# Mutating a nanobody against SoxS

The target was the bacterial regulatory protein SoxS.

Target sequence: MQAAPDRLGYFDISWRTSIMLLRTTFVLLALGAAPAAAELRLMMIEQPGCVWCEAWDREVAPVYDRTAEGQAAPLVRQQLRADLPEGVSLARPATFTPTFVLTEDGHEVGRIEGYPGDSFFWALLGQMLAGRPEG

Starting nanobody, numbered sequentially along the chain: ELQLVESGGGLVQAGGSLTVSCAASGRTDGITSMGWSRQAPGKERELVAGITFGGLLYYADTVKGRFTISRDNAKNTLYLQMNSLKPEDTAMYYCAARLREPDDRPTDYWGQGTQVTVSG

No binding experiments lie behind what follows; the structures and outcomes are all predictions.

## 1. Candidate T52F

We began in the binder's CDR2, where Thr52 rested against the target's Phe120. With T52F, predicted binding was weaker, and the starting design stayed. The model could not place this candidate reliably, perhaps because a rigid ring did not fit beside Phe120.

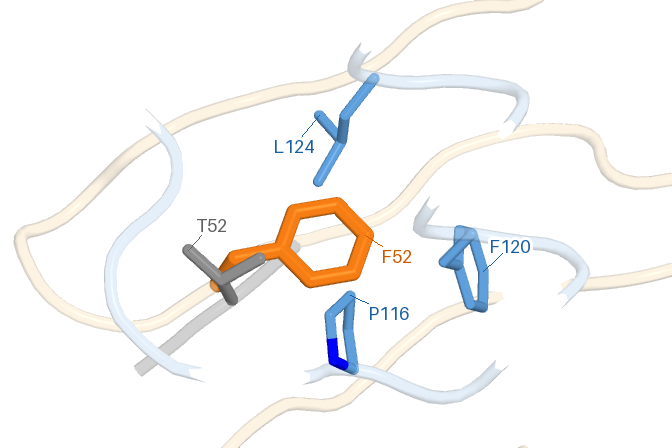
T52F near target Pro116, Phe120 and Leu124, with the old side chain gray, the new one orange and target residues blue. These views use one predicted model apiece and draw its polar contacts as dashes; the discussion ignores those that don't recur across predictions.

## 2. Candidate S33T, T52L, F53P, R100L

These mutations spanned all three binding loops. Ser33 in CDR1 and Thr52 in CDR2 had touched target Phe120, Phe53 had no steady partner, and Arg100 in CDR3 lay against target Trp52. The candidate came out far ahead in the prediction and became the best design so far, with all four mutations carried forward.

Thr33 kept the Phe120 contact and hydrogen-bonded to the backbone of target Pro116. Leu52 spread across target Pro116, Phe120 and Leu124, Pro53 met Pro116, and Leu100 covered target Val51 and Trp52.

The pose also shifted. Binder Leu47 reached target Ser119, binder Tyr58 reached Leu124, and a backbone hydrogen bond to target Gln127 passed from binder Leu57 to Tyr59. Binder Arg98 left Pro116, and binder Asp104 lost its backbone bond to Trp52. A better match between nonpolar surfaces probably helped, though no single mutation could take the credit.

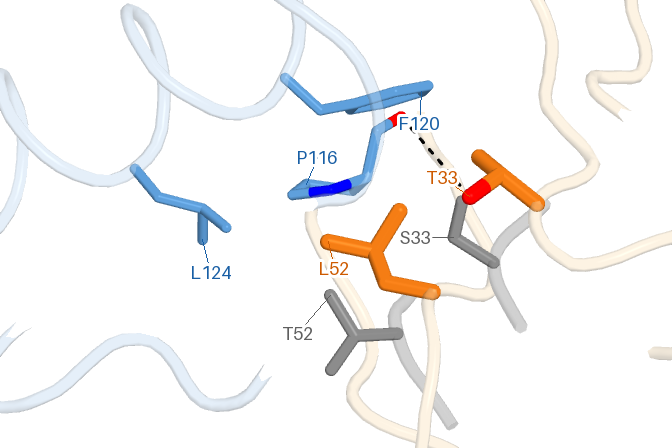
T52L and S33T with target Pro116, Phe120 and Leu124.

## 3. Candidate T33R

T33R replaced the threonine that bonded to the target's Pro116 backbone and touched Phe120. Predicted binding was far weaker than for the best design so far, and no dependable pose emerged. Arginine can donate hydrogen bonds too, but it was probably too long to use a partner so close by.

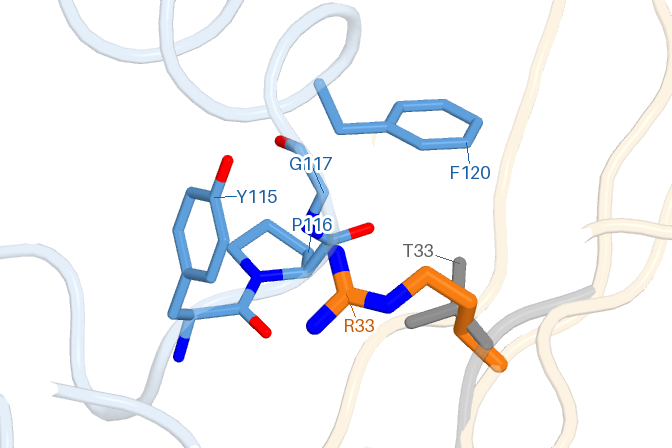
T33R laid onto the earlier design's pose, with target Tyr115, Pro116, Gly117 and Phe120.

## 4. Candidate D104G

Over in CDR3, D104G removed a side chain that leaned on target Val51. This candidate fell far behind in the prediction. Glycine only grazed Val51, binder Leu100 lost that residue too, and binder Leu56 lost target Leu124. The side chain may have both covered Val51 and steadied a loop that glycine left more flexible.

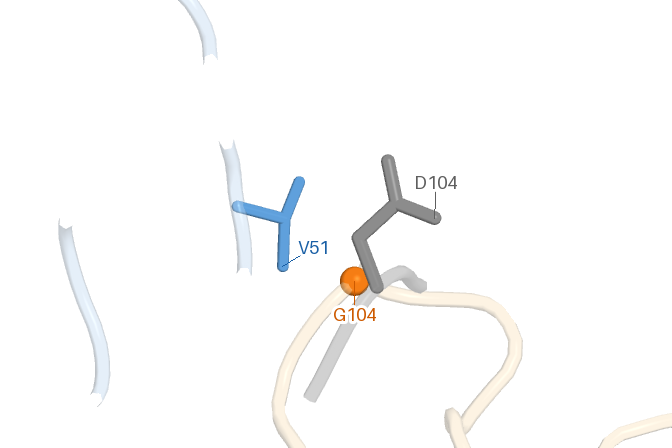
D104G beside target Val51.

## 5. Candidate T33W

Back in CDR1, T33W put tryptophan where threonine had met target Phe120 and the Pro116 backbone. The result was much weaker predicted binding, with no trustworthy placement. The large indole probably crowded the site, and it gave up the hydroxyl suited to that backbone bond.

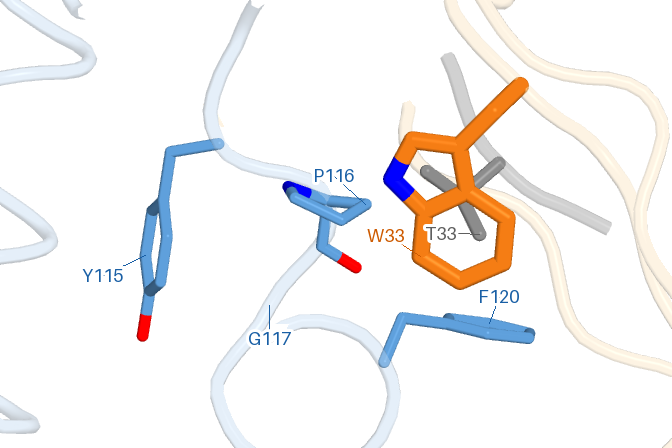
T33W with target Tyr115, Pro116, Gly117 and Phe120.

## 6. Candidate L52F, L56R, R98N, L100M

In CDR2, Leu52 had touched target Pro116, Phe120 and Leu124, and Leu56 shared Leu124. In CDR3, Arg98 formed a salt bridge with target Glu59 and touched Trp52 and Gly117, while Leu100 met target Val51 and Trp52.

Changing all four left the candidate far behind in the prediction, without a reliable pose. Asparagine could not have kept the salt bridge, and phenylalanine at binder position 52 had already fared poorly, so either might have contributed.

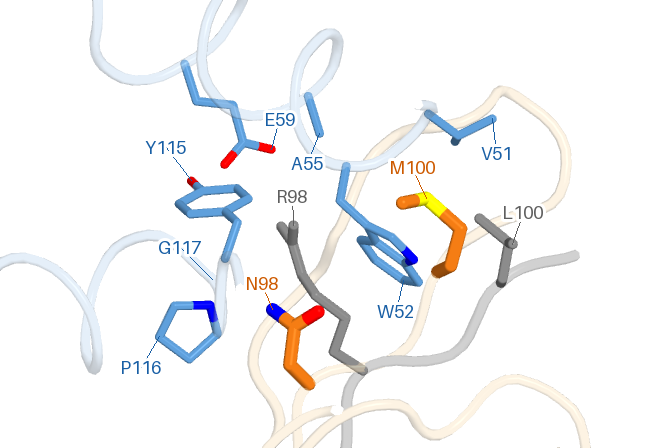
R98N and L100M with target residues including Val51, Trp52, Glu59 and Gly117.

## 7. Candidate G50L, L52Y, P53W, P106E

Here three CDR2 residues grew and one CDR3 residue gained a charge. Gly50 had skimmed target Phe120, Leu52 and Pro53 shared the patch around target Pro116, and Pro106 rested on target Trp52. Predicted binding was far weaker, and the model found no convincing arrangement. Crowding in CDR2 was one plausible cause, and a carboxylate against the target's tryptophan was another.

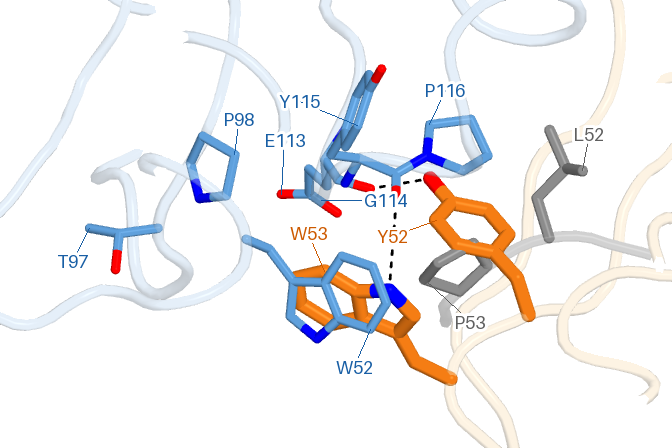
L52Y and P53W with target residues including Trp52, Tyr115 and Pro116.

## 8. Candidate L100I

L100I exchanged the CDR3 leucine on target Val51 and Trp52 for its isomer. The prediction put it far behind the best design so far.

Ile100 kept Trp52 but lost Val51. Elsewhere, binder Leu56 lost target Leu124, and binder Asp108 came near the like charge of target Asp118. Branching closer to the backbone may have nudged the loop, though these modest contact changes did not fully explain so large a drop.

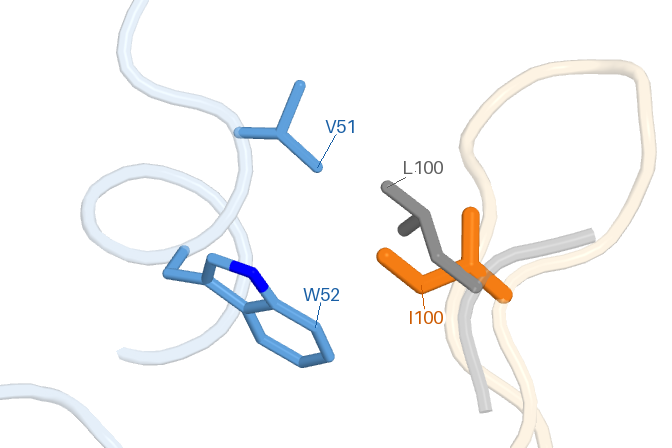
L100I beside target Val51 and Trp52.

## 9. Candidate D29F, T33S, D104G, P106F

In CDR1, Asp29 had no steady contact, while Thr33 engaged target Pro116 and Phe120. In CDR3, Asp104 and Pro106 touched target Val51 and Trp52, respectively. Together, the mutations made predicted binding much weaker and left the pose uncertain. D104G had been costly alone and was therefore a suspect, but the other three could not be judged separately.

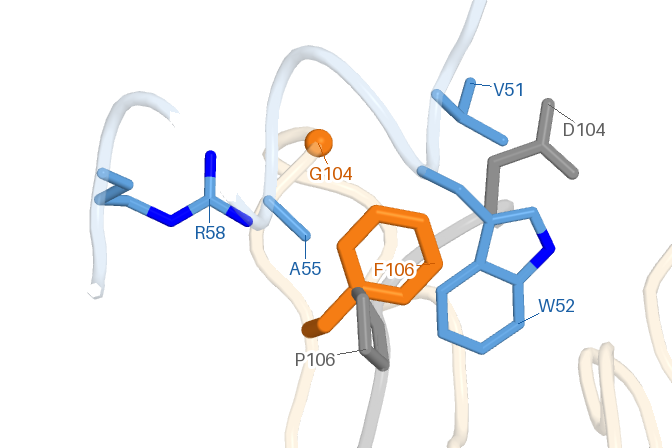
P106F and D104G with target Val51, Trp52, Ala55 and Arg58.

## 10. Candidate P106F

Next came P106F by itself, replacing the CDR3 proline on target Trp52. Predicted binding was stronger, and the mutation joined the best design so far.

Phe106 reached along the target helix to Val51, Trp52 and Ala55, and binder Pro53 gained Trp52 as well. In exchange, binder Arg98 left Trp52, binder Leu100 loosened from Val51, and binder Leu56 eased off target Leu124. The ring's broader nonpolar coverage probably outweighed those losses. Notice that the previous candidate had hidden this useful mutation among its other changes.

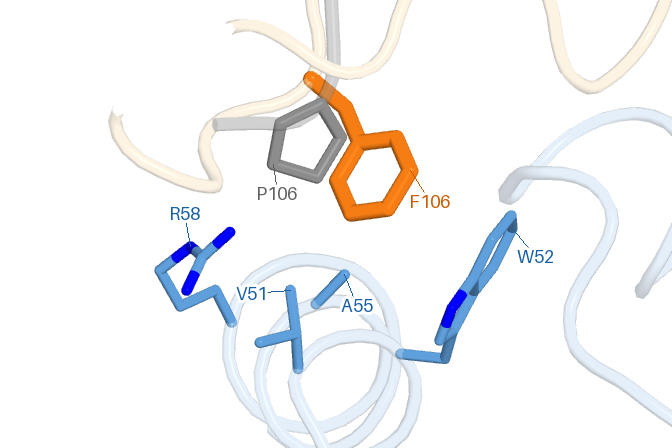
P106F with target Val51, Trp52, Ala55 and Arg58.

## 11. Candidate L52P, L56G, D104G, T107P

This candidate introduced two prolines and two glycines. Binder Leu52 had covered target Pro116, Phe120 and Leu124, with Leu56 now only brushing the last. Binder Asp104 touched target Val51, and Thr107 had no steady partner. It finished far behind in the prediction, with no settled pose. Lost side-chain contacts and altered backbone shapes in CDR2 and CDR3 were both likely explanations.

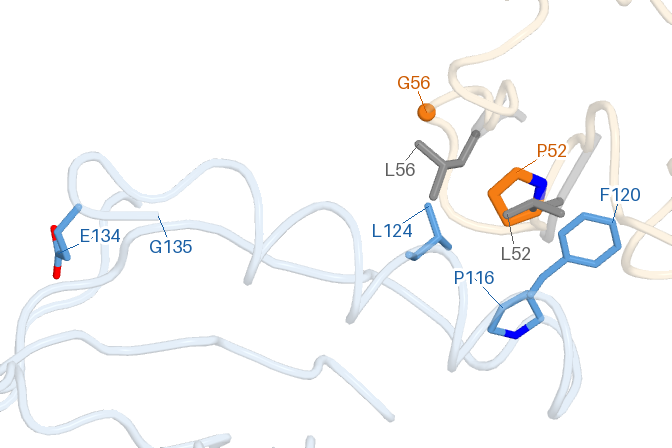
L52P and L56G with target Pro116, Phe120, Leu124, Glu134 and Gly135.

## 12. Candidate M34L

M34L changed a CDR1 methionine that made no lasting contact with the target. Predicted binding was essentially unchanged, and the mutation was not kept. Leu34 made only glancing contact with target Phe120, so this exchange of similar nonpolar residues probably mattered little to the interface.

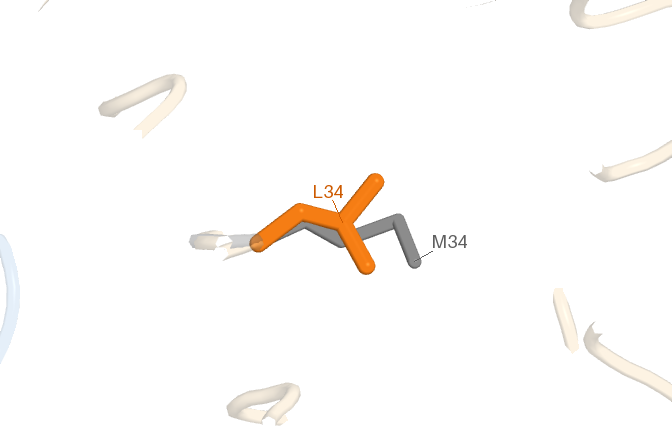
M34L, with no target residue close enough to be drawn.

## 13. Candidate T33W, P53F, L56H, F106L

Binder Thr33 had engaged target Pro116 and Phe120, and Pro53 bridged target Trp52 and Pro116. Binder Leu56 skimmed target Leu124, while Phe106 covered target Val51, Trp52 and Ala55. With all four replaced, predicted binding was far weaker and the complex could not be modelled with confidence. T33W might have sufficed to cause that, so we learned little about the rest.

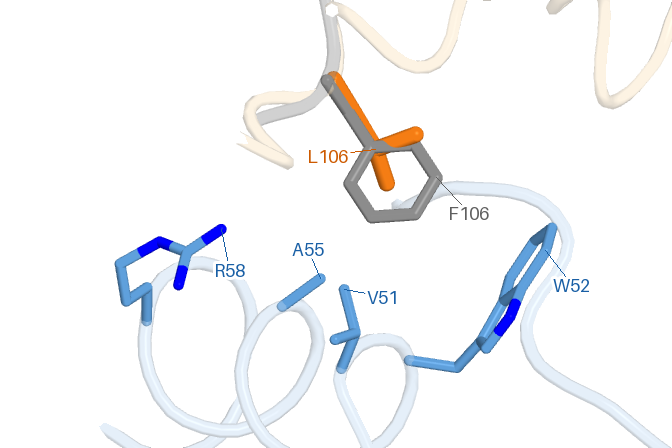
F106L laid onto the earlier design's pose, with target Val51, Trp52, Ala55 and Arg58.

## 14. Candidate T33V, L52F, L100T, D104N

Binder Thr33 and Leu52 had shared target Pro116 and Phe120. In CDR3, Leu100 lightly touched target Val51 and Trp52, and Asp104 leaned on Val51. This combination came out far behind in the prediction and gave no credible pose. Valine has threonine's shape without its hydroxyl, so a lost hydrogen bond may have added to the burden of L52F.

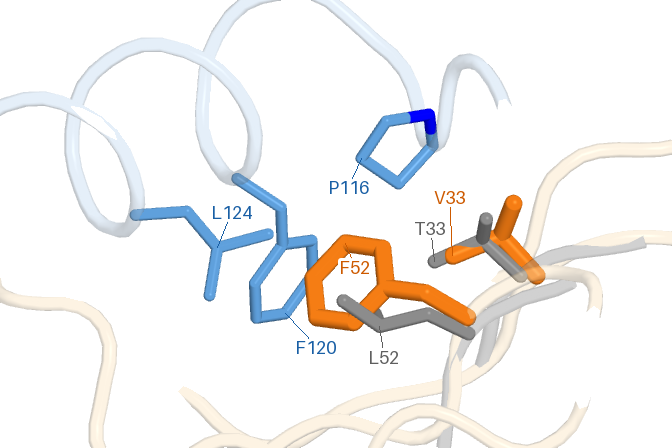
L52F and T33V laid onto the earlier design's pose, with target Pro116, Phe120 and Leu124.

## 15. Candidate D104R

D104R reversed the charge of the CDR3 residue beside target Val51. The candidate came out about level in the prediction, and Asp104 stayed. Arg104 preserved the Val51 contact and added a hydrogen bond to the backbone of target Gly49, without evident benefit. Set beside the glycine result, this suggested that having a side chain here mattered more than its charge.

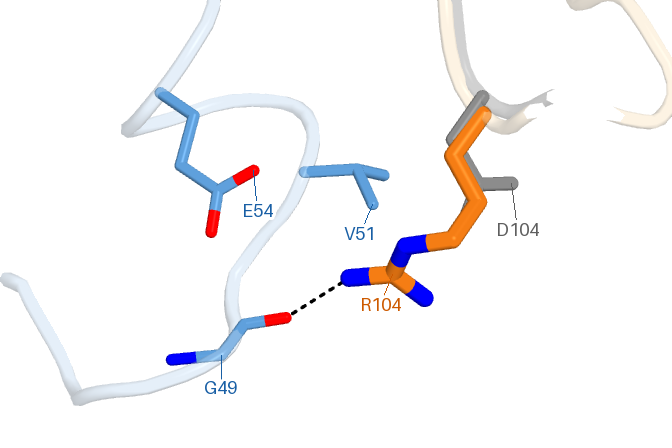
D104R with target Gly49, Val51 and Glu54.

## 16. Candidate G50P, Y58T, R98K, F106Y

In CDR2, Gly50 had grazed target Phe120, and Tyr58 lay along target Phe120, Ala123, Leu124 and Gln127. In CDR3, Arg98 paired with target Glu59 and touched Gly117, while Phe106 covered target Val51, Trp52 and Ala55.

Predicted binding was much weaker, and the placement was too uncertain to read contacts from. Shortening Tyr58 may have uncovered the target helix, or proline may have distorted CDR2, but the two conservative swaps could not be cleared either.

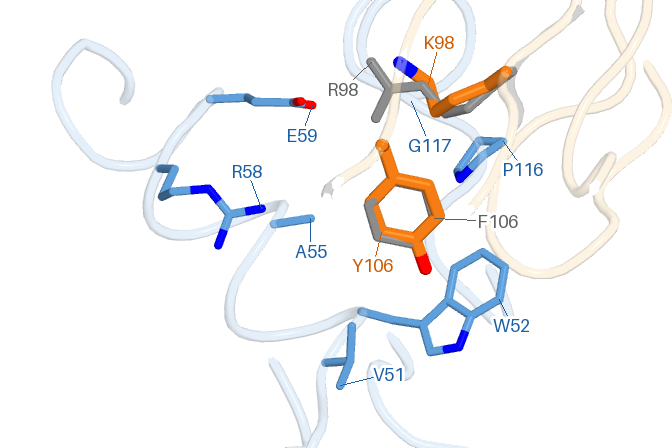
F106Y and R98K laid onto the earlier design's pose, with target residues including Val51, Trp52, Ala55 and Glu59.

## 17. Candidate L52F

L52F alone replaced the CDR2 leucine nestled among target Pro116, Phe120 and Leu124. It landed far behind the best design so far in the prediction, with no reliable pose. Phenylalanine had now trailed both threonine and leucine here, which suggested that the site selected for shape as well as nonpolar character.

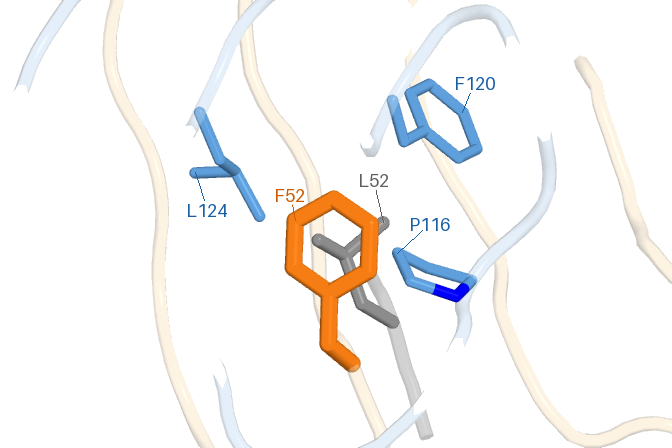
L52F with target Pro116, Phe120 and Leu124.

## 18. Candidate P53V

P53V replaced the CDR2 proline that touched target Trp52 and Pro116. Predicted binding became far weaker. Val53 held on to Trp52 but lost Pro116. Since the two side chains are similar in size, proline's ring probably helped by holding the loop in a shape that reached both.

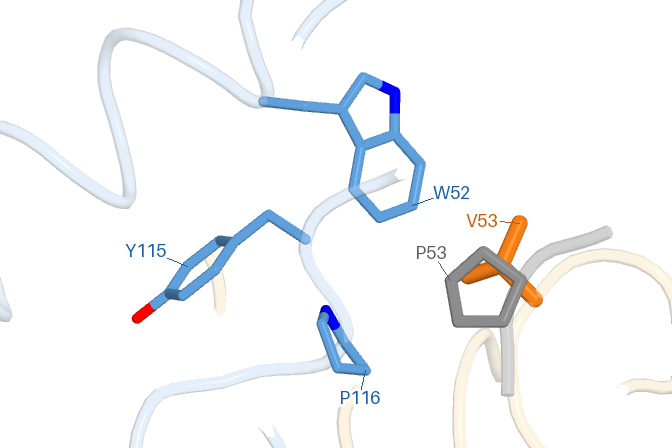
P53V with target Trp52, Tyr115 and Pro116.

## What the predictions favored

The best design overall was candidate 10, carrying S33T, T52L, F53P, R100L and P106F. It came out far ahead of the start in the prediction, with a confidently modelled interface.

Final sequence: ELQLVESGGGLVQAGGSLTVSCAASGRTDGITTMGWSRQAPGKERELVAGILPGGLLYYADTVKGRFTISRDNAKNTLYLQMNSLKPEDTAMYYCAARLLEPDDRFTDYWGQGTQVTVSG

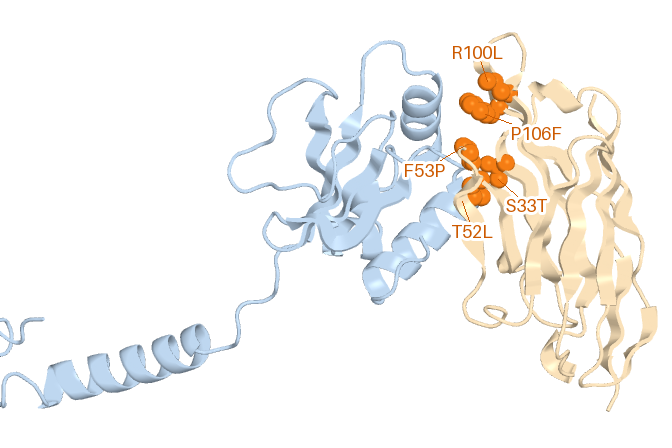
The whole final complex, with the target pale blue, the binder pale orange and the side chains that differ from the start as orange spheres.

So what did this target want? The predictions favored closely fitted cover over two largely nonpolar patches. Around target Pro116, Phe120 and Leu124, that meant a small hydrogen-bond donor at binder position 33, leucine at 52 and proline at 53. Binder Tyr58 and framework Leu47 extended the cover, while binder Asp61 and the Tyr59 backbone hydrogen-bonded to target Gln127.

On the target helix bearing Val51, Trp52 and Ala55, they favored phenylalanine at binder position 106, leucine over isoleucine at 100, and a side chain of either charge at 104. Binder Thr32 also touched Trp52, and Arg98 supplied a salt bridge to target Glu59, though neither was tested alone. Binder Asp108 sat near target Asp118, so that pairing of like charges appeared tolerable.

The changes to avoid, as far as the predictions showed, were bulky residues at binder position 33, an aromatic ring at 52, valine at 53, isoleucine at 100 and glycine at 104.